Redesigning a minibinder for a bacterial flavin reductase family protein

The target is a bacterial flavin reductase family protein: MEVQVTKVTRKPTTALYPVPAVMVSCGTGARANIITLAWVGTLCSEPPLVGISVRPGRYSHELIVETGEFVINLPDAEQARWVDHCGIVSGRDEDKWAACGFTPAPAVEVRAPIIAECPVNIECRVQQTLSLGSHDLFIGQVVAVQVDEAVLDERGRIDLTRARPFAYLNGEYRQVGELLGRIGYSRVSVQP

The starting design is a 63-residue minibinder: MLTDEEWDEYFELMDLVRRLPPDEFRAAQREMAELAREAREGRGRAGFIRRIYDEILKRYFSR

Backbone model:
């Protein structure tokens, strides 16, 4: 039996993965909500800009439009079930804070809450909104980053064994695996 | 279960916490996170938000 490498051509579709799965908190008061998004990315370093893509029909969309603010909360692996839940269920239909046991806590720069249980919280103010089709892209400027001290090493870097991040790919949530190398290692002599 | 009014009161407390001096803000924020983790670890979920509210209000805004 021969093993061949042949490509299968697919229709144009969204096939960019692995990607993060993040929980975005938005709104204030009793209306404050959480939505899970996979379509999130860093767009610019100076100023620090991120993008999130949200369907106009989602409850969180109207909250972000009303407030001009959102918080990207990076979950840990133990939260994966609730990350999935917050991506499926509408905040119009349930109080996700109570259902998932997440605690809204004060952000440093925005009125939108952070999720206290998430090890990293990225506070954003909307700078621009683009209508793309099925989704609107909110371009947010990062105005503060909070990191749980418990996930930092002694140099102030996020320790992946403590933070326990995970990614979304092809309908699956998977933890990050073994270290492959540090930035720049390709410029050092490789030894097996 | 919290009512909308109870949630609004909680968010008003969060606004008060945001106005604390920096050292007190971080202390209050840390205490809120610690109480939240305690409740999540099986100490019971009923009333945990109300407990956080009462503890923070007492410690930082009691008169």
């Amino acid at each position: 039996m021969e093993v061949q490498v042949t490509k299968v051509t697919r229709k144009p579709t969204t096939a960019l993965y692995p990607v993060p799965a993040v929980m975005v908190s938005c709104g204030t008061g009793a209306r404050a909500n959480i939505i899970t998004l996979a379509w999130v990315g860093t767009l610019c370093s100076e100023p620090p800009l991120v993008g999130i893509s949200v369907r106009p029909g989602r409850y969180s969309h109207e909250l972000i439009v009303e407030t001009g603010e959102f918080v990207i909360n990076l979950p840990d692996a133990e939260q994966a079930r609730w990350v999935d839940h917050c991506g499926i269920v509408s905040g119009r239909d349930e109080d996700k804070w109570a259902a998932c046991g997440f605690t809204p806590a004060p952000a440093v720069e925005v009125r939108a809450p952070i999720i206290a249980e998430c090890p990293v919280n990225i506070e954003c103010r909307v700078q621009q909104t683009l209508s793309l089709g099925s989704h609107d892209l909110f371009i947010g400027q990062v105005v503060a980053v909070q990191v749980d001290e418990a996930v930092l090493d002694e140099r102030g870097r996020i320790d992946l064994t403590r933070a326990r991040p995970f990614a979304y790919l092809n309908g699956e949530y998977r933890q990050v695996g073994e270290l492959l190398g540090r930035i720049g290692y390709s410029r050092v002599s490789v030894q097996p | 279960m919290l009512t909308d009014e109870e949630w609004d009161e909680y968010f008003e407390l969060m606004d008060l916490v945001r106005r604390l001096p920096p050292d007190e803000f971080r202390a209050a924020q840390r205490e809120m996170a610690e109480l939240a983790r305690e409740a999540r670890e099986g100490r019971g979920r009923a009333g945990f938000i109300r407990r956080i509210y009462d503890e923070i209000l007492k410690r930082y805004f009691s008169r």

All structures and binding effects here come from computation, not from measurement.

What happens if the binder changes from F to I at position 25 and R to E at position 45? Result: predicted binding is reduced, and the design cannot be placed reliably on the target. In the starting design, F25 on the second helix rests against target P106 and V108, while R45, in a loop, touches target G101. Either the lost ring or the reversed charge could be responsible. The starting design remains the parent, the best so far and the basis for the next change.

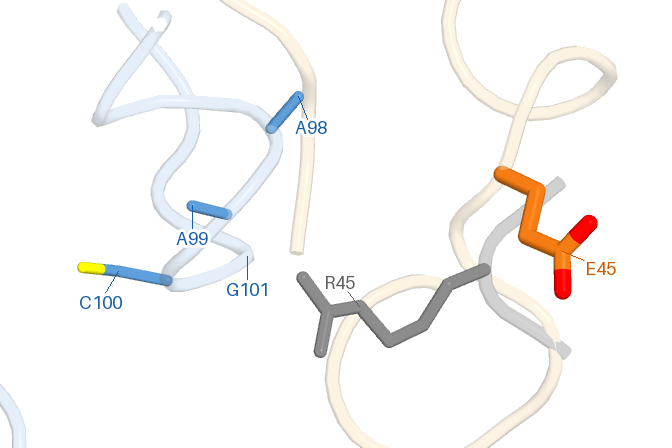
R to E at position 45, overlaid on the earlier pose near target A98 to G101, with the old side chain gray, the new one orange and target residues blue. In every panel, a dashed line is a polar contact in that particular model; the text counts only contacts that most of the models share.

How does the binder fare with M to G at position 1 and E to A at position 41? Result: the pair is predicted to boost binding. Neither the N-terminal residue nor position 41 on the second helix holds a lasting contact with the target, before or after, so the contacts do not explain the gain. This design becomes the parent.

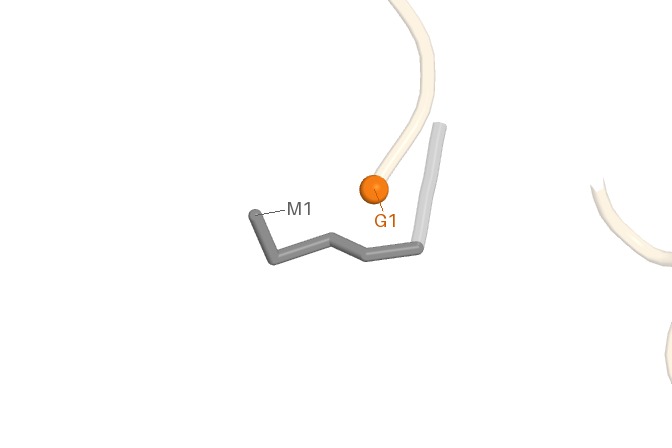
M to G at position 1, with no target residue close enough to draw.

What about Y to K at position 10 and R to K at position 18, both on the first helix? Result: a predicted loss. Binder Y10 lies against target P104 and hydrogen bonds to its backbone, whereas K10 makes no lasting contact. Binder R18 hydrogen bonds to the backbone of target A107 and V110 and touches V108 and R111. K18 keeps the V110 bond and meets P106 instead, perhaps because lysine cannot span the loop as arginine's broad tip does. New contacts elsewhere, including a salt bridge from binder R37 to target D148, apparently do not compensate. Neither change is kept.

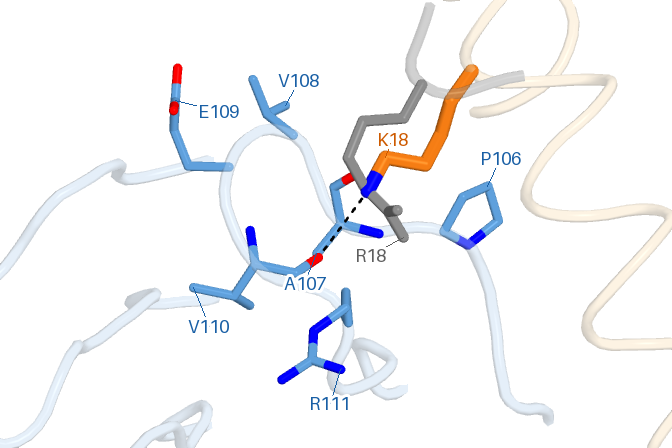
R to K at position 18, beside target P106 to R111.

What does F to N at position 11 do? Result: it is expected to reduce affinity sharply, and no dependable pose emerges. The parent's F11 projects from the first helix and nestles against target T28, G29, A32 and P113. These small residues offer a largely nonpolar surface, which a short, polar asparagine probably cannot cover. The parent stands.

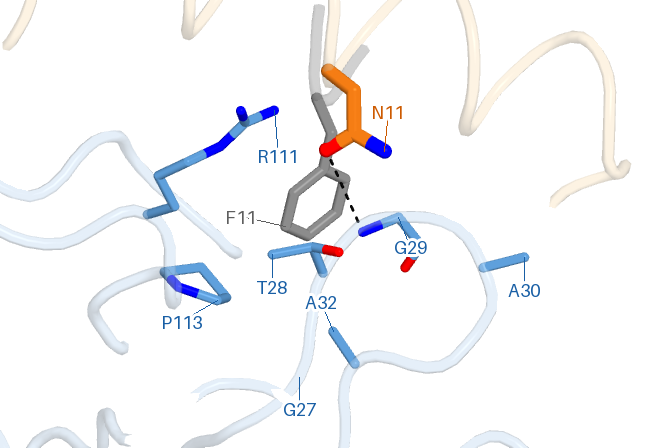
F to N at position 11, among target T28, G29, A32 and P113.

How about D to Y at position 4 with F to Y at position 11? Result: predicted binding falls steeply, again without a trustworthy pose. Binder D4, early in the first helix, touches target A30, and tyrosine is much bulkier. At position 11, tyrosine keeps the ring but adds a polar hydroxyl. This design cannot separate the two effects, and both changes are dropped.

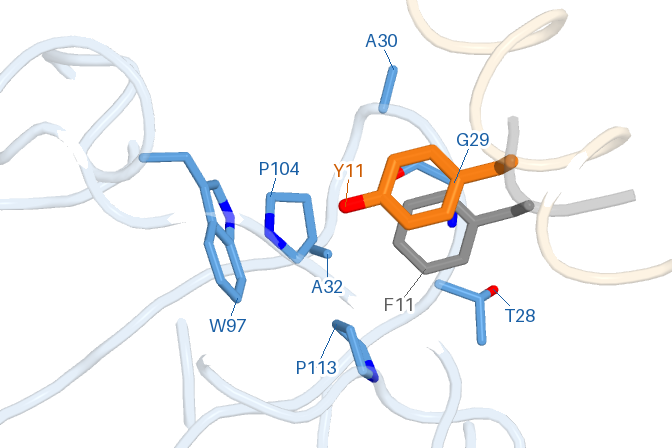
F to Y at position 11, near target T28, G29, A32 and P113.

What follows from A to V at position 33? Result: predicted binding is improved. Binder A33, on the second helix, only grazes target T103, A105 and A116. Valine sits firmly against T103 and A116, suggesting that its extra methyl groups fill a small gap. Binder R37 also comes to rest on target E117. V33 is carried into the new parent.

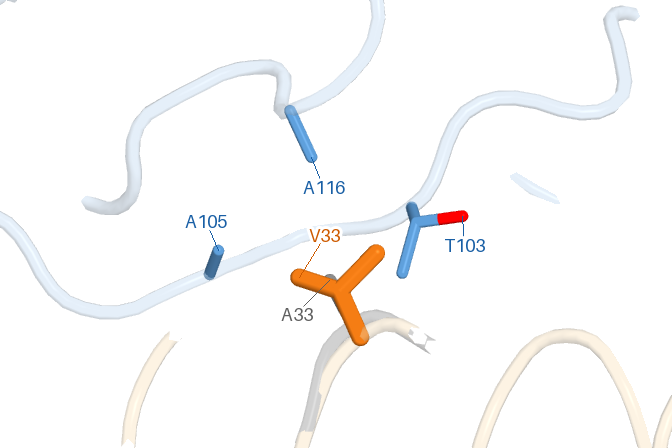
A to V at position 33, facing target T103, A105 and A116.

What if the binder takes V to F at position 33 and R to E at position 40? Result: a large predicted loss, with no reliable placement on the target. A phenyl ring may be too big for the space valine occupies by target T103 and A116. Glutamate, meanwhile, replaces the second-helix arginine that hydrogen bonds to T103 and reverses its charge. Either could be the cause, and the parent keeps V33 and R40.

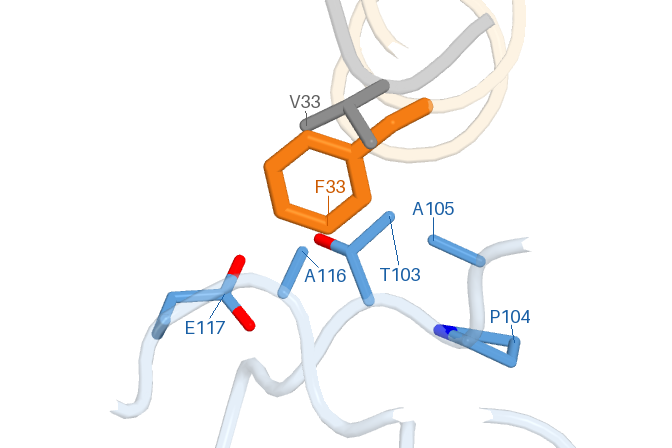
V to F at position 33, overlaid on the earlier pose near target T103 and A116.

What does F to Y at position 11 do by itself? Result: it is predicted to diminish binding greatly. Y11 still touches target G29 and reaches P104, but leaves T28, A32 and P113. Elsewhere, binder R18 and R40 lose their hydrogen bonds to target A107 and T103, and binder Q29 lifts off target P106. One added hydroxyl seems enough to unseat the ring, implying a tight site that is a poor home for polar groups. The change is discarded.

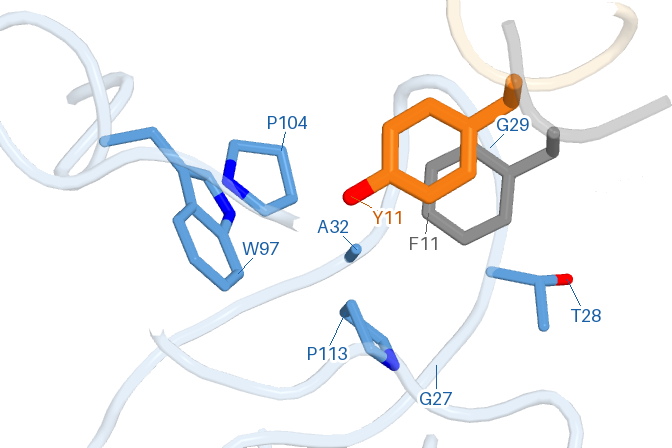
F to Y at position 11, with target G29, P104 and P113 nearby.

How do D to I at position 8 and F to N at position 11 behave together? Result: predicted binding is much reduced. Binder D8, on the first helix, just brushes target G29, and I8 finds no lasting partner. N11 retains only G29 from the phenylalanine's site, while binder D4 and R18 also lose contacts. Given the earlier asparagine design, position 11 is the likely cause. The parent is retained.

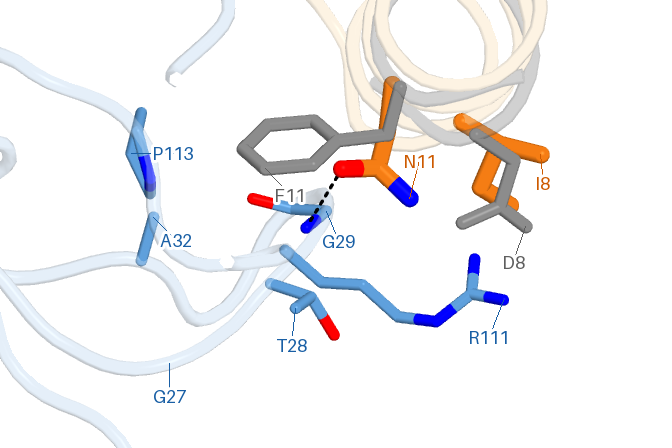
D to I at position 8 and F to N at position 11, near target T28, G29, A32 and P113.

What is the effect of D to A at position 4? Result: predicted binding is essentially unchanged. The binder's contact with target A30 fades to a light touch, so this aspartate appears to contribute little. With no clear gain, the parent keeps D4.

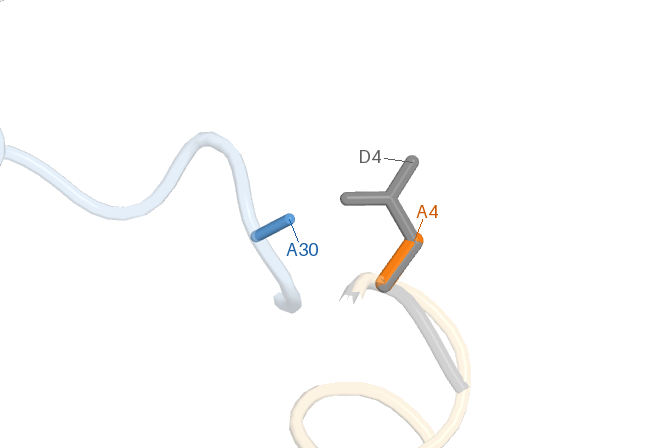
D to A at position 4, next to target A30.

What about F to L at position 11 with R to Y at position 40? Result: the pair is expected to reduce affinity substantially. The binder shifts on the target. L11 touches target G29 and A30 but leaves T28, A32 and P113, and Y40 trades the hydrogen bond to target T103 for contact with E117. Binder D4 and W7 lose target A30, and binder M14 loses target P113. Leucine is nonpolar but may lack the ring's reach and flat shape, although the change at position 40 could share the blame. Neither is carried forward.

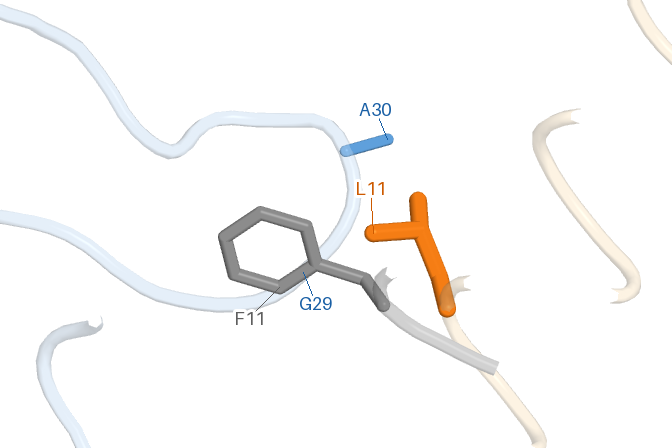
F to L at position 11, with the old binder overlaid on the new pose by target G29 and A30.

How does Q to M at position 29 turn out? Result: predicted binding is reduced. From the second helix, binder Q29 hydrogen bonds to target Q146 and the backbone of P106. Methionine lies against target A105 and P106, but has no amide to make those bonds, and binder R40 also loses its bond to target T103. Added nonpolar contact, including binder F11 with target P104, seems a poor exchange. Q29 stays.

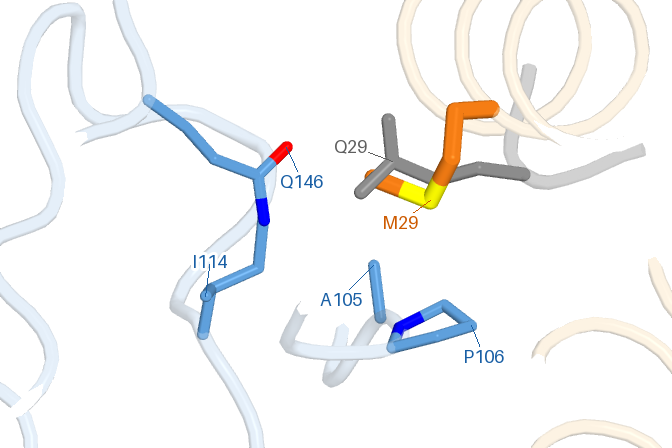
Q to M at position 29, near target A105, P106 and Q146.

What does F to N at position 11 do alone, now that the parent carries V33? Result: a large predicted loss. N11 holds on to target G29 only, binder D4 and W7 come away from target A30, and W7 also leaves target W97. The phenylalanine thus appears to help seat the beginning of the first helix. The parent is unchanged.

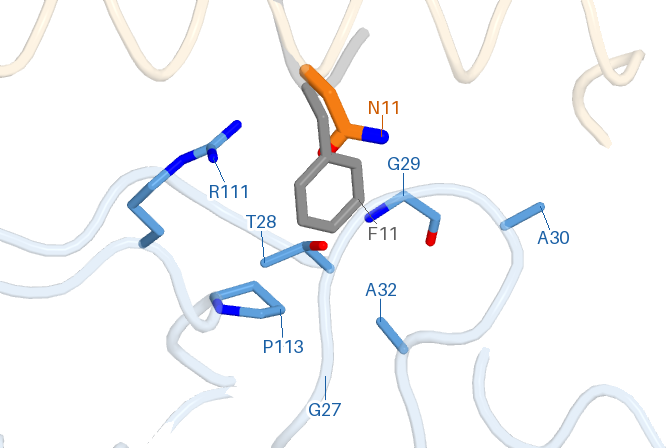
F to N at position 11, beside target G29, A30, A32 and P113.

What comes of L to M at position 2 and A to L at position 36? Result: this design is expected to enhance affinity. Near the N-terminus, M2 only skims target D95, where leucine had no lasting contact. On the second helix, A36 hardly reaches target T103, whereas L36 settles against T103 and P104. Binder R40 gains a hydrogen bond to the backbone of target F102, though binder M14 and V17 give up contacts with target prolines. Leucine filling a gap is a plausible explanation, but neither change is tested alone. Both enter the new parent.

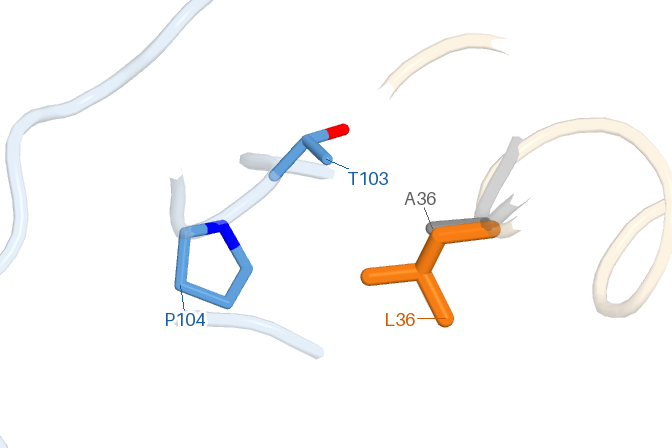
A to L at position 36, facing target T103 and P104.

What happens with P to R at position 22 and S to G at position 62? Result: predicted binding stays about the same. These binder positions, at the start of the second helix and in the C-terminal tail, have no persistent target contact in either form. The changes are not adopted.

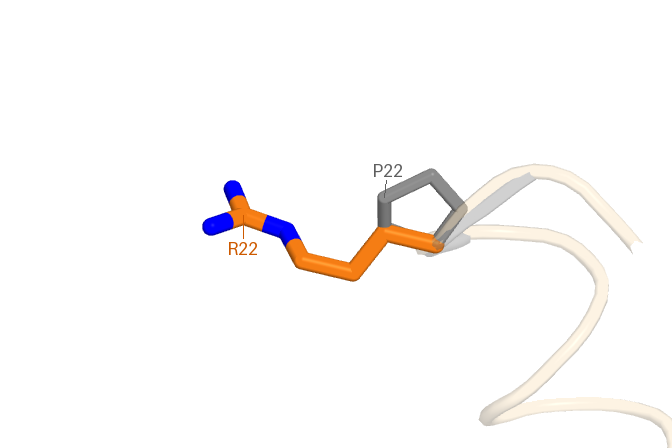
P to R at position 22, with no target residue within drawing range.

And K to R at position 58? Result: there is no appreciable predicted change. The swap preserves a positive charge on the binder's third helix, and neither side chain engages the target. The parent keeps K58.

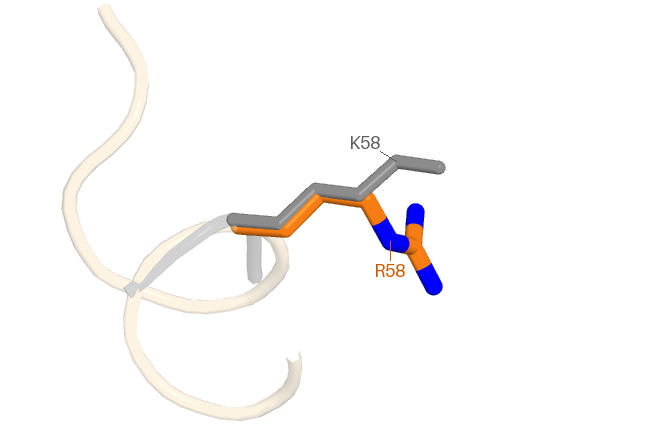
K to R at position 58, with no target residue near enough to show.

The best design overall carries M to G at position 1, L to M at position 2, V in place of A at position 33, L in place of A at position 36, and E to A at position 41. Its predicted binding is far better than the starting design's, and its interface is modelled with confidence.

Its sequence is: GMTDEEWDEYFELMDLVRRLPPDEFRAAQREMVELLREARAGRGRAGFIRRIYDEILKRYFSR

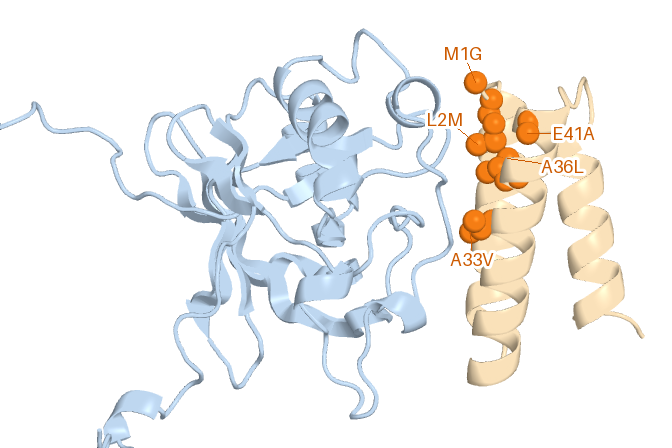
The final complex, with the target pale blue, the binder pale orange and side chains that differ from the start as orange spheres.

For this target, the predictions favor two helices laid against its loops. Above all, they favor phenylalanine at binder position 11, against target T28, G29, A32 and P113. Around the target's P104 to V108 stretch, the modelled interface uses large aromatic or nonpolar side chains at binder W7, Y10, M14, F25 and M32, though none is tested alone. Beside target T103, moderate nonpolar bulk appears to suit: valine at binder position 33 and, less certainly, leucine at 36.

The predictions also favor retaining polar side chains that reach the target's backbone, most clearly binder Q29 and probably R18 and R40. Salt bridges from binder D15 to target R111 and binder R37 to target E117 complete the model. They argue against asparagine or tyrosine at binder position 11 and methionine at 29. Paired changes add more tentative cautions against leucine at 11, a ring at 33, lysine at 10 or 18, and replacing F25, R40 or R45.